The target was the SUF system FeS cluster assembly SufBD core domain-containing protein.

Target sequence: MEAILLGIILIFSKWTKYKFNYERITILGGNQHTDHHTLVHHANPNCESYQEYKGIYNGNSTGVFNGRVLVDKIAPKINAFQQNNNLLVGDKASVNTKPQLEIFADDVKCSHGCTIGQLDDSAMFYLKTRGISEHEAKGLLTYAFANNVLENVKMQALKNKIKNYCQ

Starting minibinder sequence: PLRLRPGQSVRRVFRDGNVRVELIVSNPPPDSEEAGALVIELNIYRDGEPVAQFKLILPVPEAVVDAEQAAFRREVVRQALEQYR

Predicted starting complex, target first:
């Protein structure tokens, strides 16, 4: 069987009766594509959701992210947080993001953020002046980005697996 | 070594005290979005309640894993049993 070219993906979910945490890390290269649609639906009051999505796009890879948060009218006192941070490493890589917030209840704190960035030119220049190749410098900066996402993962073996893909 | 055909999975359960870890290793069906990948899932329970889930999707051509990947899975389970006490 010929395998499709998928990037590495780590999904981490943690919940208690009232809190839900979801993190997803996607690393794509080549001509890989991801199309991710999510829905977090708050149907009960006094709950929290925290979502972090981070994507790293190398080569000609592309992504679409559509994150939806729905809070029912009968579900007041909700804290909902959604963050989507993306790093474009390949000069032809792209990502399109669209958060959707549908808040029908009172006393709701809902925030969302989306960033699409490229590697820091100053950091790249500094590393190159220290004798580090462009390829290696890209790997180091990509690793630093991924490491920040992984700080909430308790198992070091999982963190090391992901970090090794960035080098 | 573990060999999985598309659509096959293996489930194992590990316990240490009040923590239970369910490990699922899958070769997804050909018509799934994850086809061609190796999927490793950990479902973590403490005192009988689900407290965390991890899903790692690895871009490998086949579901056969060498001793290094088997050691990786064992170490992840060991760490999960310790970290979620």
């Amino acid at each position: 069987m010929e395998a499709i070219l998928l990037g590495i993906i780590l999904i981490f979910s943690k919940w208690t009766k009232y809190k839900f945490n979801y993190e997803r890390i996607t690393i794509l290269g080549g001509n890989q594509h991801t199309d991710h649609h999510t829905l977090v639906h708050h149907a009960n009051p006094n709950c929290e959701s925290y979502q972090e999505y981070k994507g790293i796009y190398n080569g000609n890879s592309t992504g679409v992210f559509n994150g939806r948060v729905l809070v029912d009218k009968i579900a007041p006192k909700i804290n909902a947080f959604q963050q989507n941070n993306n790093l474009l490493v390949g000069d032809k890589a792209s990502v399109n993001t669209k958060p959707q917030l549908e808040i029908f209840a009172d006393d709701v704190k809902c925030s969302h953020g989306c960033t699409i960035g490229q590697l820091d030119d100053s950091a790249m220049f500094y590393l190159k002046t220290r004798g580090i190749s462009e390829h290696e410098a890209k790997g180091l900066l990509t690793y630093a980005f991924a490491n920040n996402v992984l700080e909430n993962v308790k198992m070091q073996a999982l963190k090391n697996k992901i970090k090794n893909y960035c080098q | 070594p573990l060999r999985l055909r598309p659509g096959q999975s293996v489930r194992r359960v590990f316990r240490d005290g009040n923590v239970r870890v369910e490990l699922i290793v899958s070769n997804p069906p050909p018509d799934s979005e994850e086809a061609g990948a190796l999927v490793i899932e950990l479902n973590i329970y403490r005192d009988g309640e689900p407290v965390a889930q991890f899903k790692l999707i690895l871009p490998v051509p086949e579901a056969v894993v060498d001793a290094e990947q088997a050691a990786f899975r064992r170490e992840v389970v060991r760490q999960a049993l310790e970290q979620y006490r």

All structures and changes in binding described here were computed, not measured.

## Trial 1

Binder Phe54, on strand 4, was changed to Asp. Its ring had rested against target Phe12, Val153, Met155 and Leu158. Predicted affinity fell sharply, and the starting design was kept. The binder took a different pose, in which Asp54 hydrogen-bonded to target Tyr22, touched Thr38 and formed a salt bridge with Arg24. The original hydrophobic patch probably could not accommodate a carboxylate.

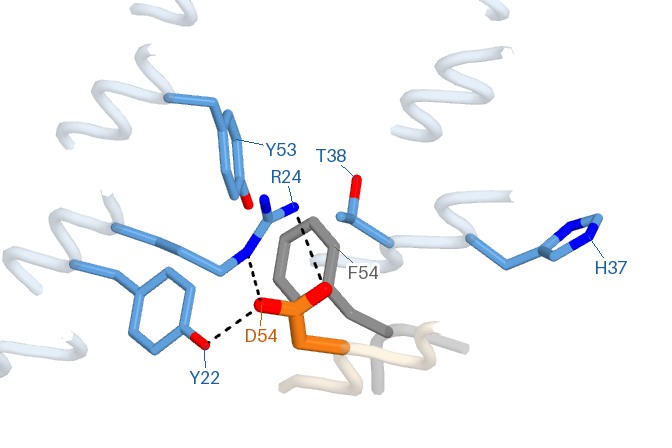
Phe54 (gray) to Asp (orange), with target Tyr22, Arg24 and Thr38 (blue) and the old binder overlaid on the new pose. Each close-up shows one of several predicted models, with close polar atoms joined by dashes; only those that persist from model to model count as bonds in the text.

## Trial 2

Two binder substitutions were combined, Glu34 to Gln and Leu56 to Arg. Glu34, in a loop, had no steady target contact, while Leu56, on strand 4, lay against target Ile8 and Leu10. The pair caused a large fall in predicted affinity, and no reliable complex was obtained. Placing a charge among aliphatic side chains was the likelier cause, although neither substitution was tested alone.

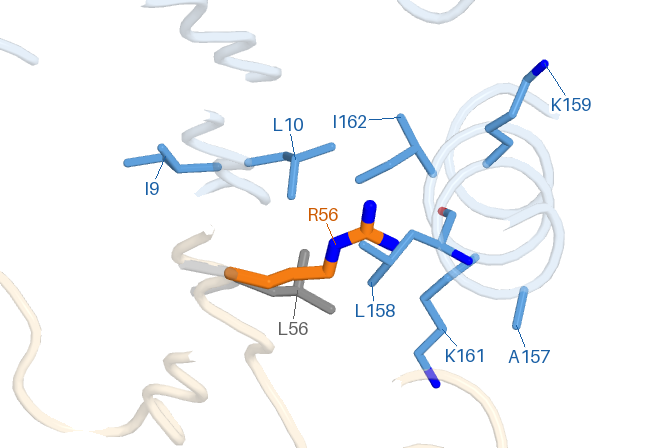
Leu56 to Arg, overlaid on the earlier pose near target Ile9, Leu10 and Leu158.

## Trial 3

Binder Gln53, on strand 4, was changed to Arg. It had shared a backbone hydrogen bond with target Ser13 and leaned on Trp15. Predicted affinity dropped steeply, and the binder could not be placed with confidence. Arginine can make the same backbone bond, so its extra length or charge was presumably responsible.

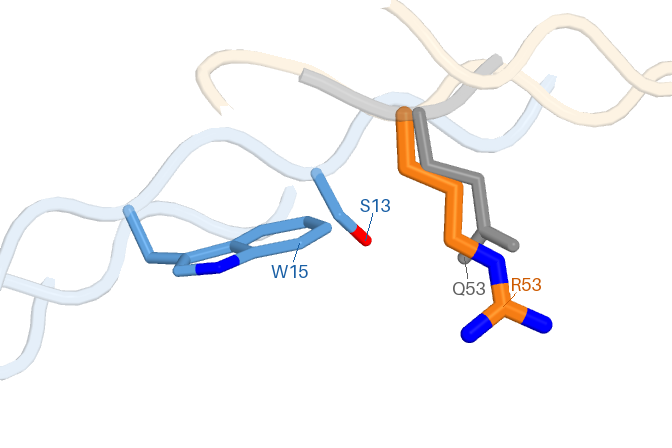
Gln53 to Arg, overlaid on the earlier pose beside target Ser13 and Trp15.

## Trial 4

This trial changed binder Pro50 to Gly and Phe72 to Asn. Pro50, on strand 4, had touched target Trp15 and hydrogen-bonded to it through its own backbone; Phe72, on helix 1, had met target Ala157, Leu158 and Lys161. Predicted affinity fell a long way, leaving the pose uncertain. A more flexible strand, the loss of aromatic packing, or both could have been responsible.

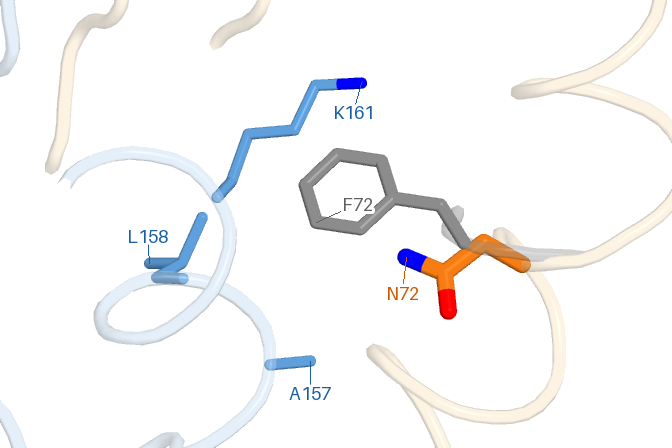
Phe72 to Asn, superimposed on the earlier pose with target Ala157, Leu158 and Lys161.

## Trial 5

Binder Gln79, on helix 1, was changed to Met. It had contacted target Met155 and hydrogen-bonded to the backbone of Gln156 and Ala157. A large drop in predicted affinity followed, with no dependable pose. Methionine is similar in size but has no amide, which suggested that those hydrogen bonds helped to anchor the binder helix.

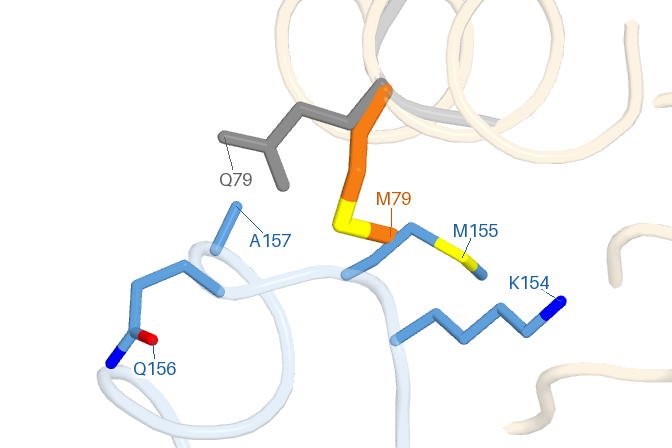
Gln79 to Met, overlaid on the earlier pose beside target Met155, Gln156 and Ala157.

## Trial 6

Binder Phe54, the strand residue nestled among target Phe12, Val153, Met155 and Leu158, was changed to Lys. Predicted affinity fell greatly, and the model settled on no clear arrangement. Burying a positive charge in this nonpolar patch was probably costly, as a negative one had appeared to be.

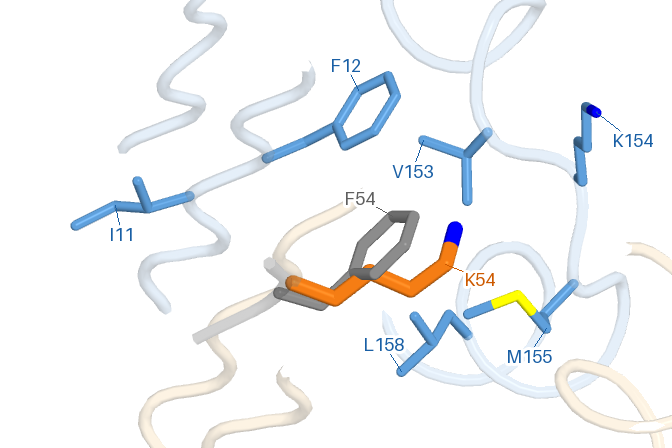
Phe54 to Lys, superimposed on the earlier pose among target Phe12, Val153, Met155 and Leu158.

## Trial 7

Binder Val76, on helix 1, was changed to Gly. The valine had sat against target Met155 and Leu158. The substitution lowered predicted affinity steeply and gave no trustworthy pose. Glycine removes the hydrophobic side chain and also tends to destabilize helices, and either effect could have contributed.

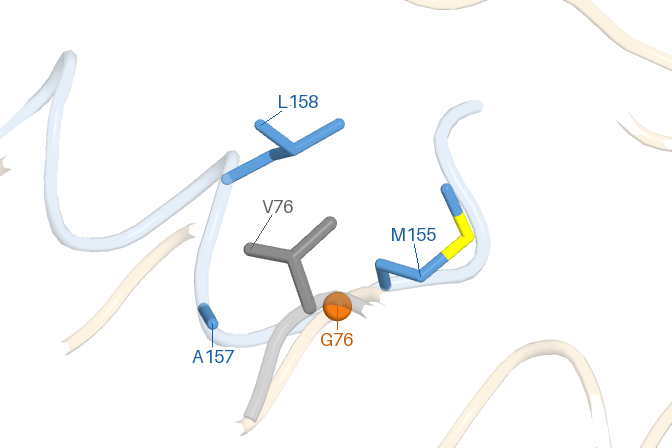
Val76 to Gly, overlaid on the earlier pose near target Met155, Ala157 and Leu158.

## Trial 8

On binder strand 4, Leu56 to Lys was paired with Ile57 to Ala. Leu56 had touched target Ile8 and Leu10, while Ile57 had both packed against and shared a backbone hydrogen bond with target Ile9. Predicted affinity fell sharply, and the binder's position was unresolved. Both substitutions plausibly weakened hydrophobic packing between the strands, but their effects could not be separated.

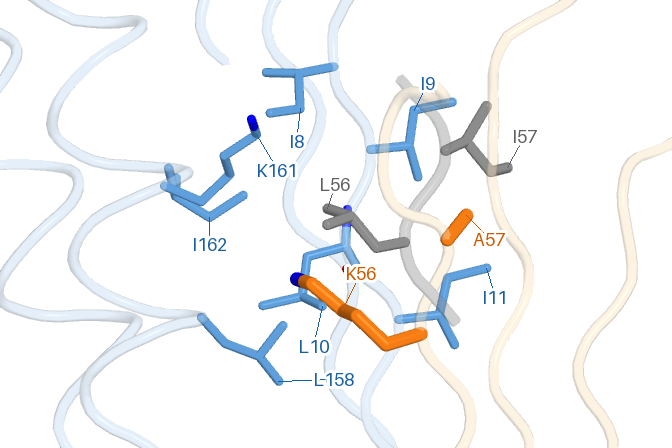
Leu56 to Lys and Ile57 to Ala, overlaid on the earlier pose along target Ile8, Ile9 and Leu10.

## Trial 9

Binder Ala52 to Leu and Pro59 to Ile were introduced together on strand 4. Ala52 had only grazed target residues Phe12 through Trp15, whereas Pro59 had contacted Leu6, Gly7, Ile8 and Tyr165. The fall in predicted affinity was large. The binder shifted, so that Gln53 paired its backbone with target Asn21 instead of Ser13, and Ile59 paired with target Ile27. Binder Phe54 lost target Phe12 and Met155. Either substitution might have disfavored the original strand pairing.

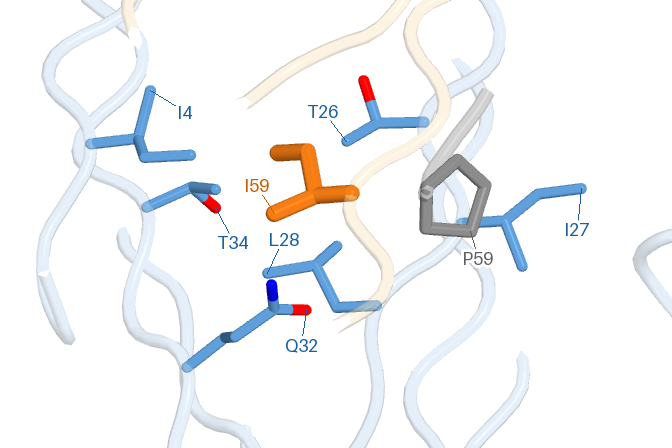
Pro59 to Ile near target Thr26, Ile27, Leu28 and Gln32, with the old binder overlaid on the new pose.

## Trial 10

Binder Ala80, on helix 1 and in faint contact with target Met155, was changed to Tyr. Predicted affinity dropped heavily, and no convincing complex emerged. There was probably too little room between the binder helix and the target for an aromatic ring.

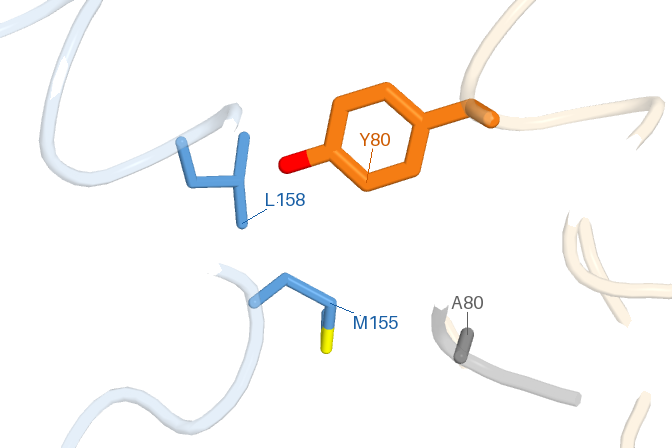
Ala80 to Tyr, superimposed on the earlier pose beside target Met155 and Leu158.

## Trial 11

This trial combined binder Glu33 to Ile with Phe54 to Gln. Glu33, in a loop, had no lasting target contact; Phe54 had filled the patch formed by target Phe12, Val153, Met155 and Leu158. Predicted affinity fell. In a shifted pose, Gln54 retained only Phe12, binder Leu56 and Leu58 lost target Ile8, and Ile33 still had no steady partner. The fall was smaller than with Asp or Lys at position 54, perhaps because a neutral amide is easier to bury than a charge.

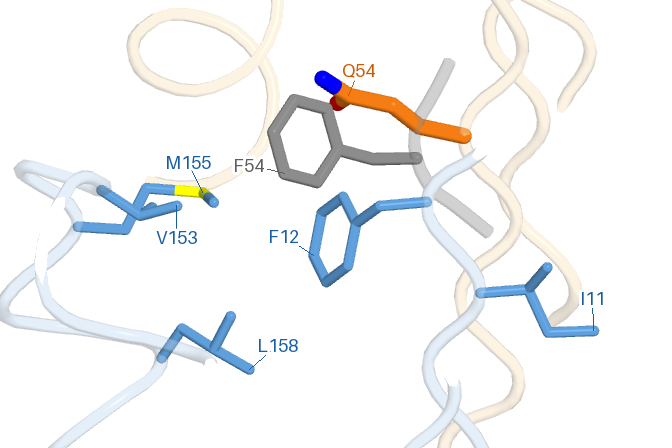
Phe54 to Gln, with target Phe12, Val153, Met155 and Leu158.

## Trial 12

Binder helix 1 received Phe72 to Glu and Tyr84 to Arg. Phe72 had lain against target Ala157, Leu158 and Lys161, and Tyr84 had just brushed target Phe12. Predicted affinity fell steeply, with no reliable placement of the binder. Each substitution exchanged an aromatic ring for a charge, and either might have been sufficient.

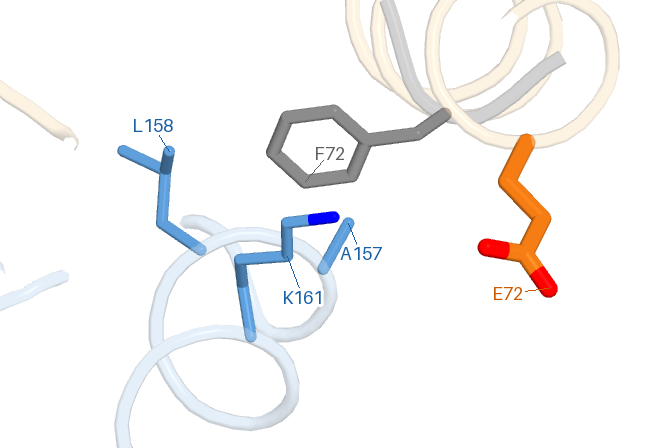
Phe72 to Glu, overlaid on the earlier pose with target Ala157, Leu158 and Lys161.

## Trial 13

Binder Phe54 and Ile57, both on strand 4, were each changed to Ser. Phe54 had contacted target Phe12, Val153, Met155 and Leu158, and Ile57 had paired with and rested on target Ile9. Predicted affinity fell far below that of the starting design, which remained the best design so far. The pose was indeterminate; two small polar side chains probably left too little hydrophobic surface on the strand.

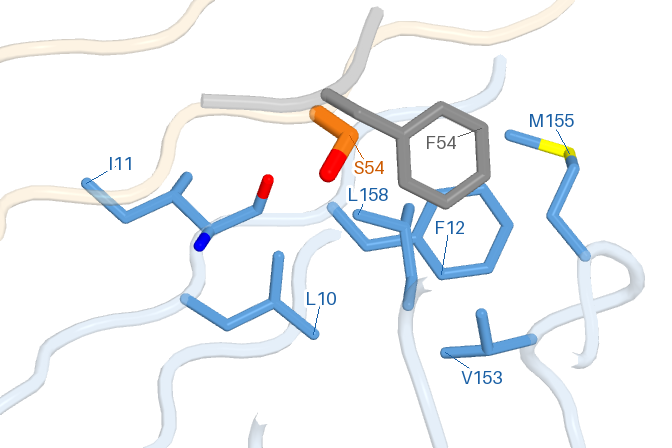
Phe54 to Ser, superimposed on the earlier pose among target Phe12, Val153, Met155 and Leu158.

## Trial 14

Binder Pro50, on strand 4, was changed to Asp. The proline had rested on target Trp15 and made a backbone hydrogen bond to it. Predicted affinity rose, and the variant became the best design so far. Asp50 only skimmed Trp15, but binder Gln53 gained a further hydrogen bond to target Ser13, and binder Glu34 reached target Leu6. Some packing was lost, including that of binder Phe72 with target Leu158. The strand may have settled more favorably, although the contacts did not clearly explain the gain.

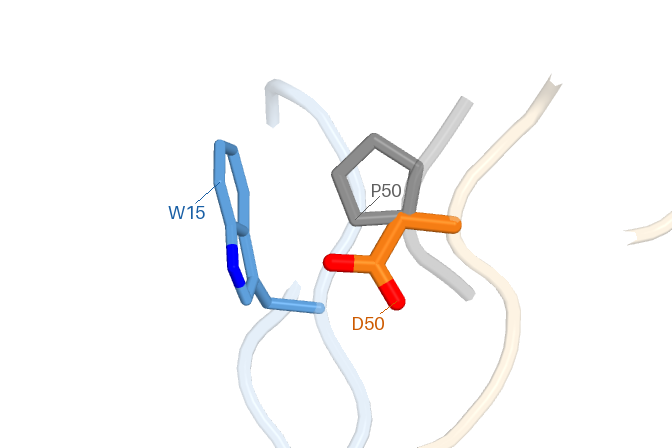
Pro50 to Asp, beside target Trp15.

## Trial 15

With Asp50 retained, binder Pro59 to Phe was combined with Arg73 to Ile. Pro59, on strand 4, had touched target Gly7, Ile8 and Tyr165; Arg73, on helix 1, had no consistent target contact. The result was a rise in predicted affinity, and both substitutions were carried forward. Phe59 formed a backbone hydrogen bond with target Gly7 and lay against Gly7, Ile9 and Leu28. Binder Pro61 replaced Glu34 against target Leu6, and binder Phe72 regained target Leu158. Unlike proline, phenylalanine has a backbone NH, so it probably extended the strand pairing while its ring covered nonpolar surface. A contribution from Ile73 could not be excluded, and removing the proline had not been enough in trial 9, where Ile59 accompanied Leu52.

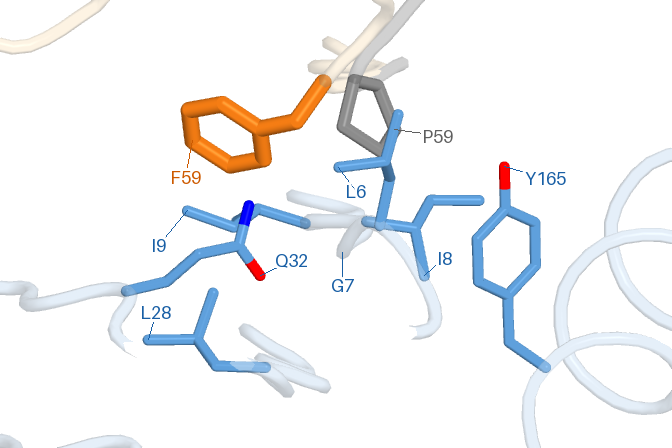
Pro59 to Phe, with target Gly7, Ile8, Ile9, Leu28 and Tyr165.

## Trial 16

Binder Gln53 to Met, on strand 4, was paired with Gln83 to Ile, on helix 1. Gln53 had hydrogen-bonded to target Ser13 through both backbone and side chain, and Gln83 had touched target Lys154. Predicted affinity fell, and neither substitution was kept. Met53 preserved only the backbone bond, while Ile83 contacted target Lys154 and Met155. Packing elsewhere was rearranged, with binder Phe54 gaining target Leu10 but losing Val153. The missing polar contact may have mattered, though it was not isolated.

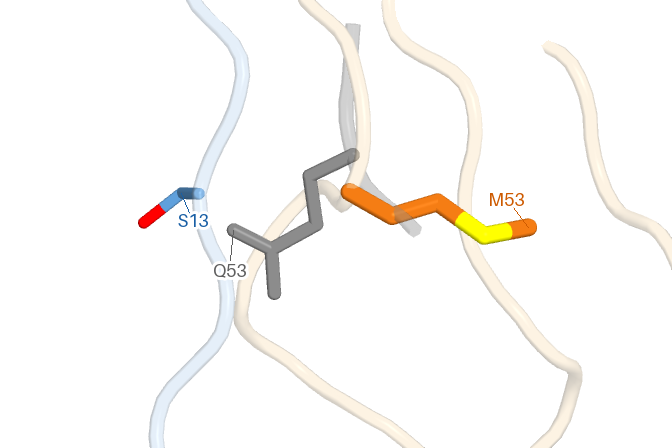
Gln53 to Met, beside target Ser13.

## Trial 17

Binder Phe59 was changed to Tyr. It had paired with target Gly7 and also packed against Ile9 and Leu28. Predicted affinity was essentially unchanged, so Phe59 stayed. Tyr59 held the backbone bond and the contacts with target Gly7 and Ile9, and exchanged Leu28 for Leu6. The site apparently tolerated the hydroxyl without benefiting from it.

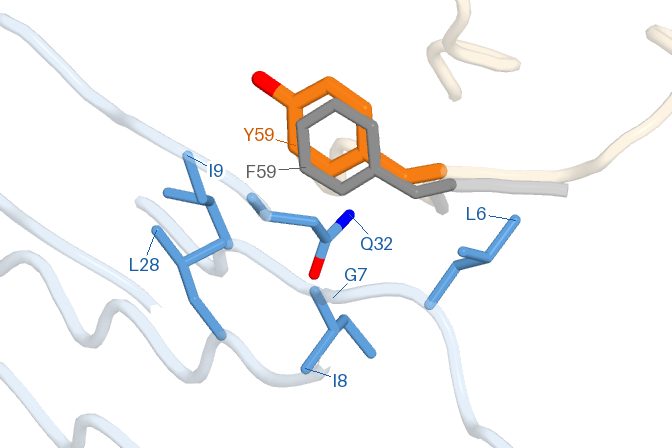
Phe59 to Tyr, with target Leu6, Gly7, Ile9 and Leu28.

## Trial 18

Binder Tyr84, on helix 1, was changed to Arg. In the best design so far, it lay against target Lys154. Predicted affinity fell sharply, no credible pose was found, and the substitution was dropped. Arginine removed the ring and would have brought a positive charge near the lysine, either of which could explain the loss. The fall in trial 12 therefore need not have come from Glu72.

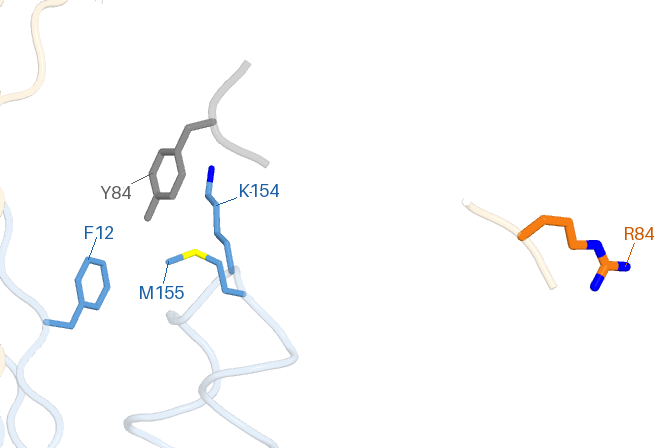
Tyr84 to Arg, overlaid on the earlier pose near target Phe12, Lys154 and Met155.

## Final design

The best design overall came from trial 15 and carried Pro50 to Asp, Pro59 to Phe and Arg73 to Ile. Its predicted affinity was far above that of the starting design, and its interface was modelled with confidence.

Final sequence: PLRLRPGQSVRRVFRDGNVRVELIVSNPPPDSEEAGALVIELNIYRDGEDVAQFKLILFVPEAVVDAEQAAFIREVVRQALEQYR

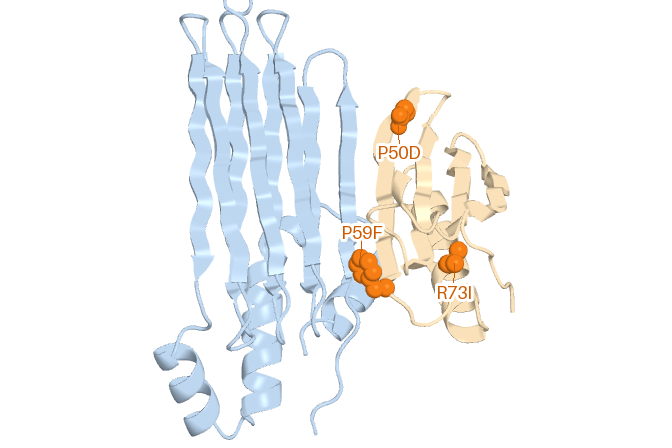
The whole final complex, with the target in pale blue, the binder in pale orange and side chains that differ from the start as orange spheres.

## What the predictions favored

The predictions favored a binder strand whose residues 53, 55, 57 and 59 paired with the backbone of target Ser13, Ile11, Ile9 and Gly7. Along it, they preferred Phe54 in the target's hydrophobic patch, Gln at 53, and Asp over Pro at 50. Phe and Tyr served about equally at 59. Their advantage over proline, and the value of nonpolar Leu56 and Ile57, rested on combined substitutions.

On the binder helix, the favored residues were hydrophobic Val76 against target Leu158, Gln79 with its amide on the target backbone, small Ala80 beside target Met155, and aromatic Tyr84 against target Lys154. Binder Phe72 also packed against the target, but was never changed alone.

The predictions argued against charged or polar residues at the hydrophobic positions, most clearly 54, and against Arg at 53 or 84, Gly at 76, loss of the amide at 79 and a bulky ring at 80.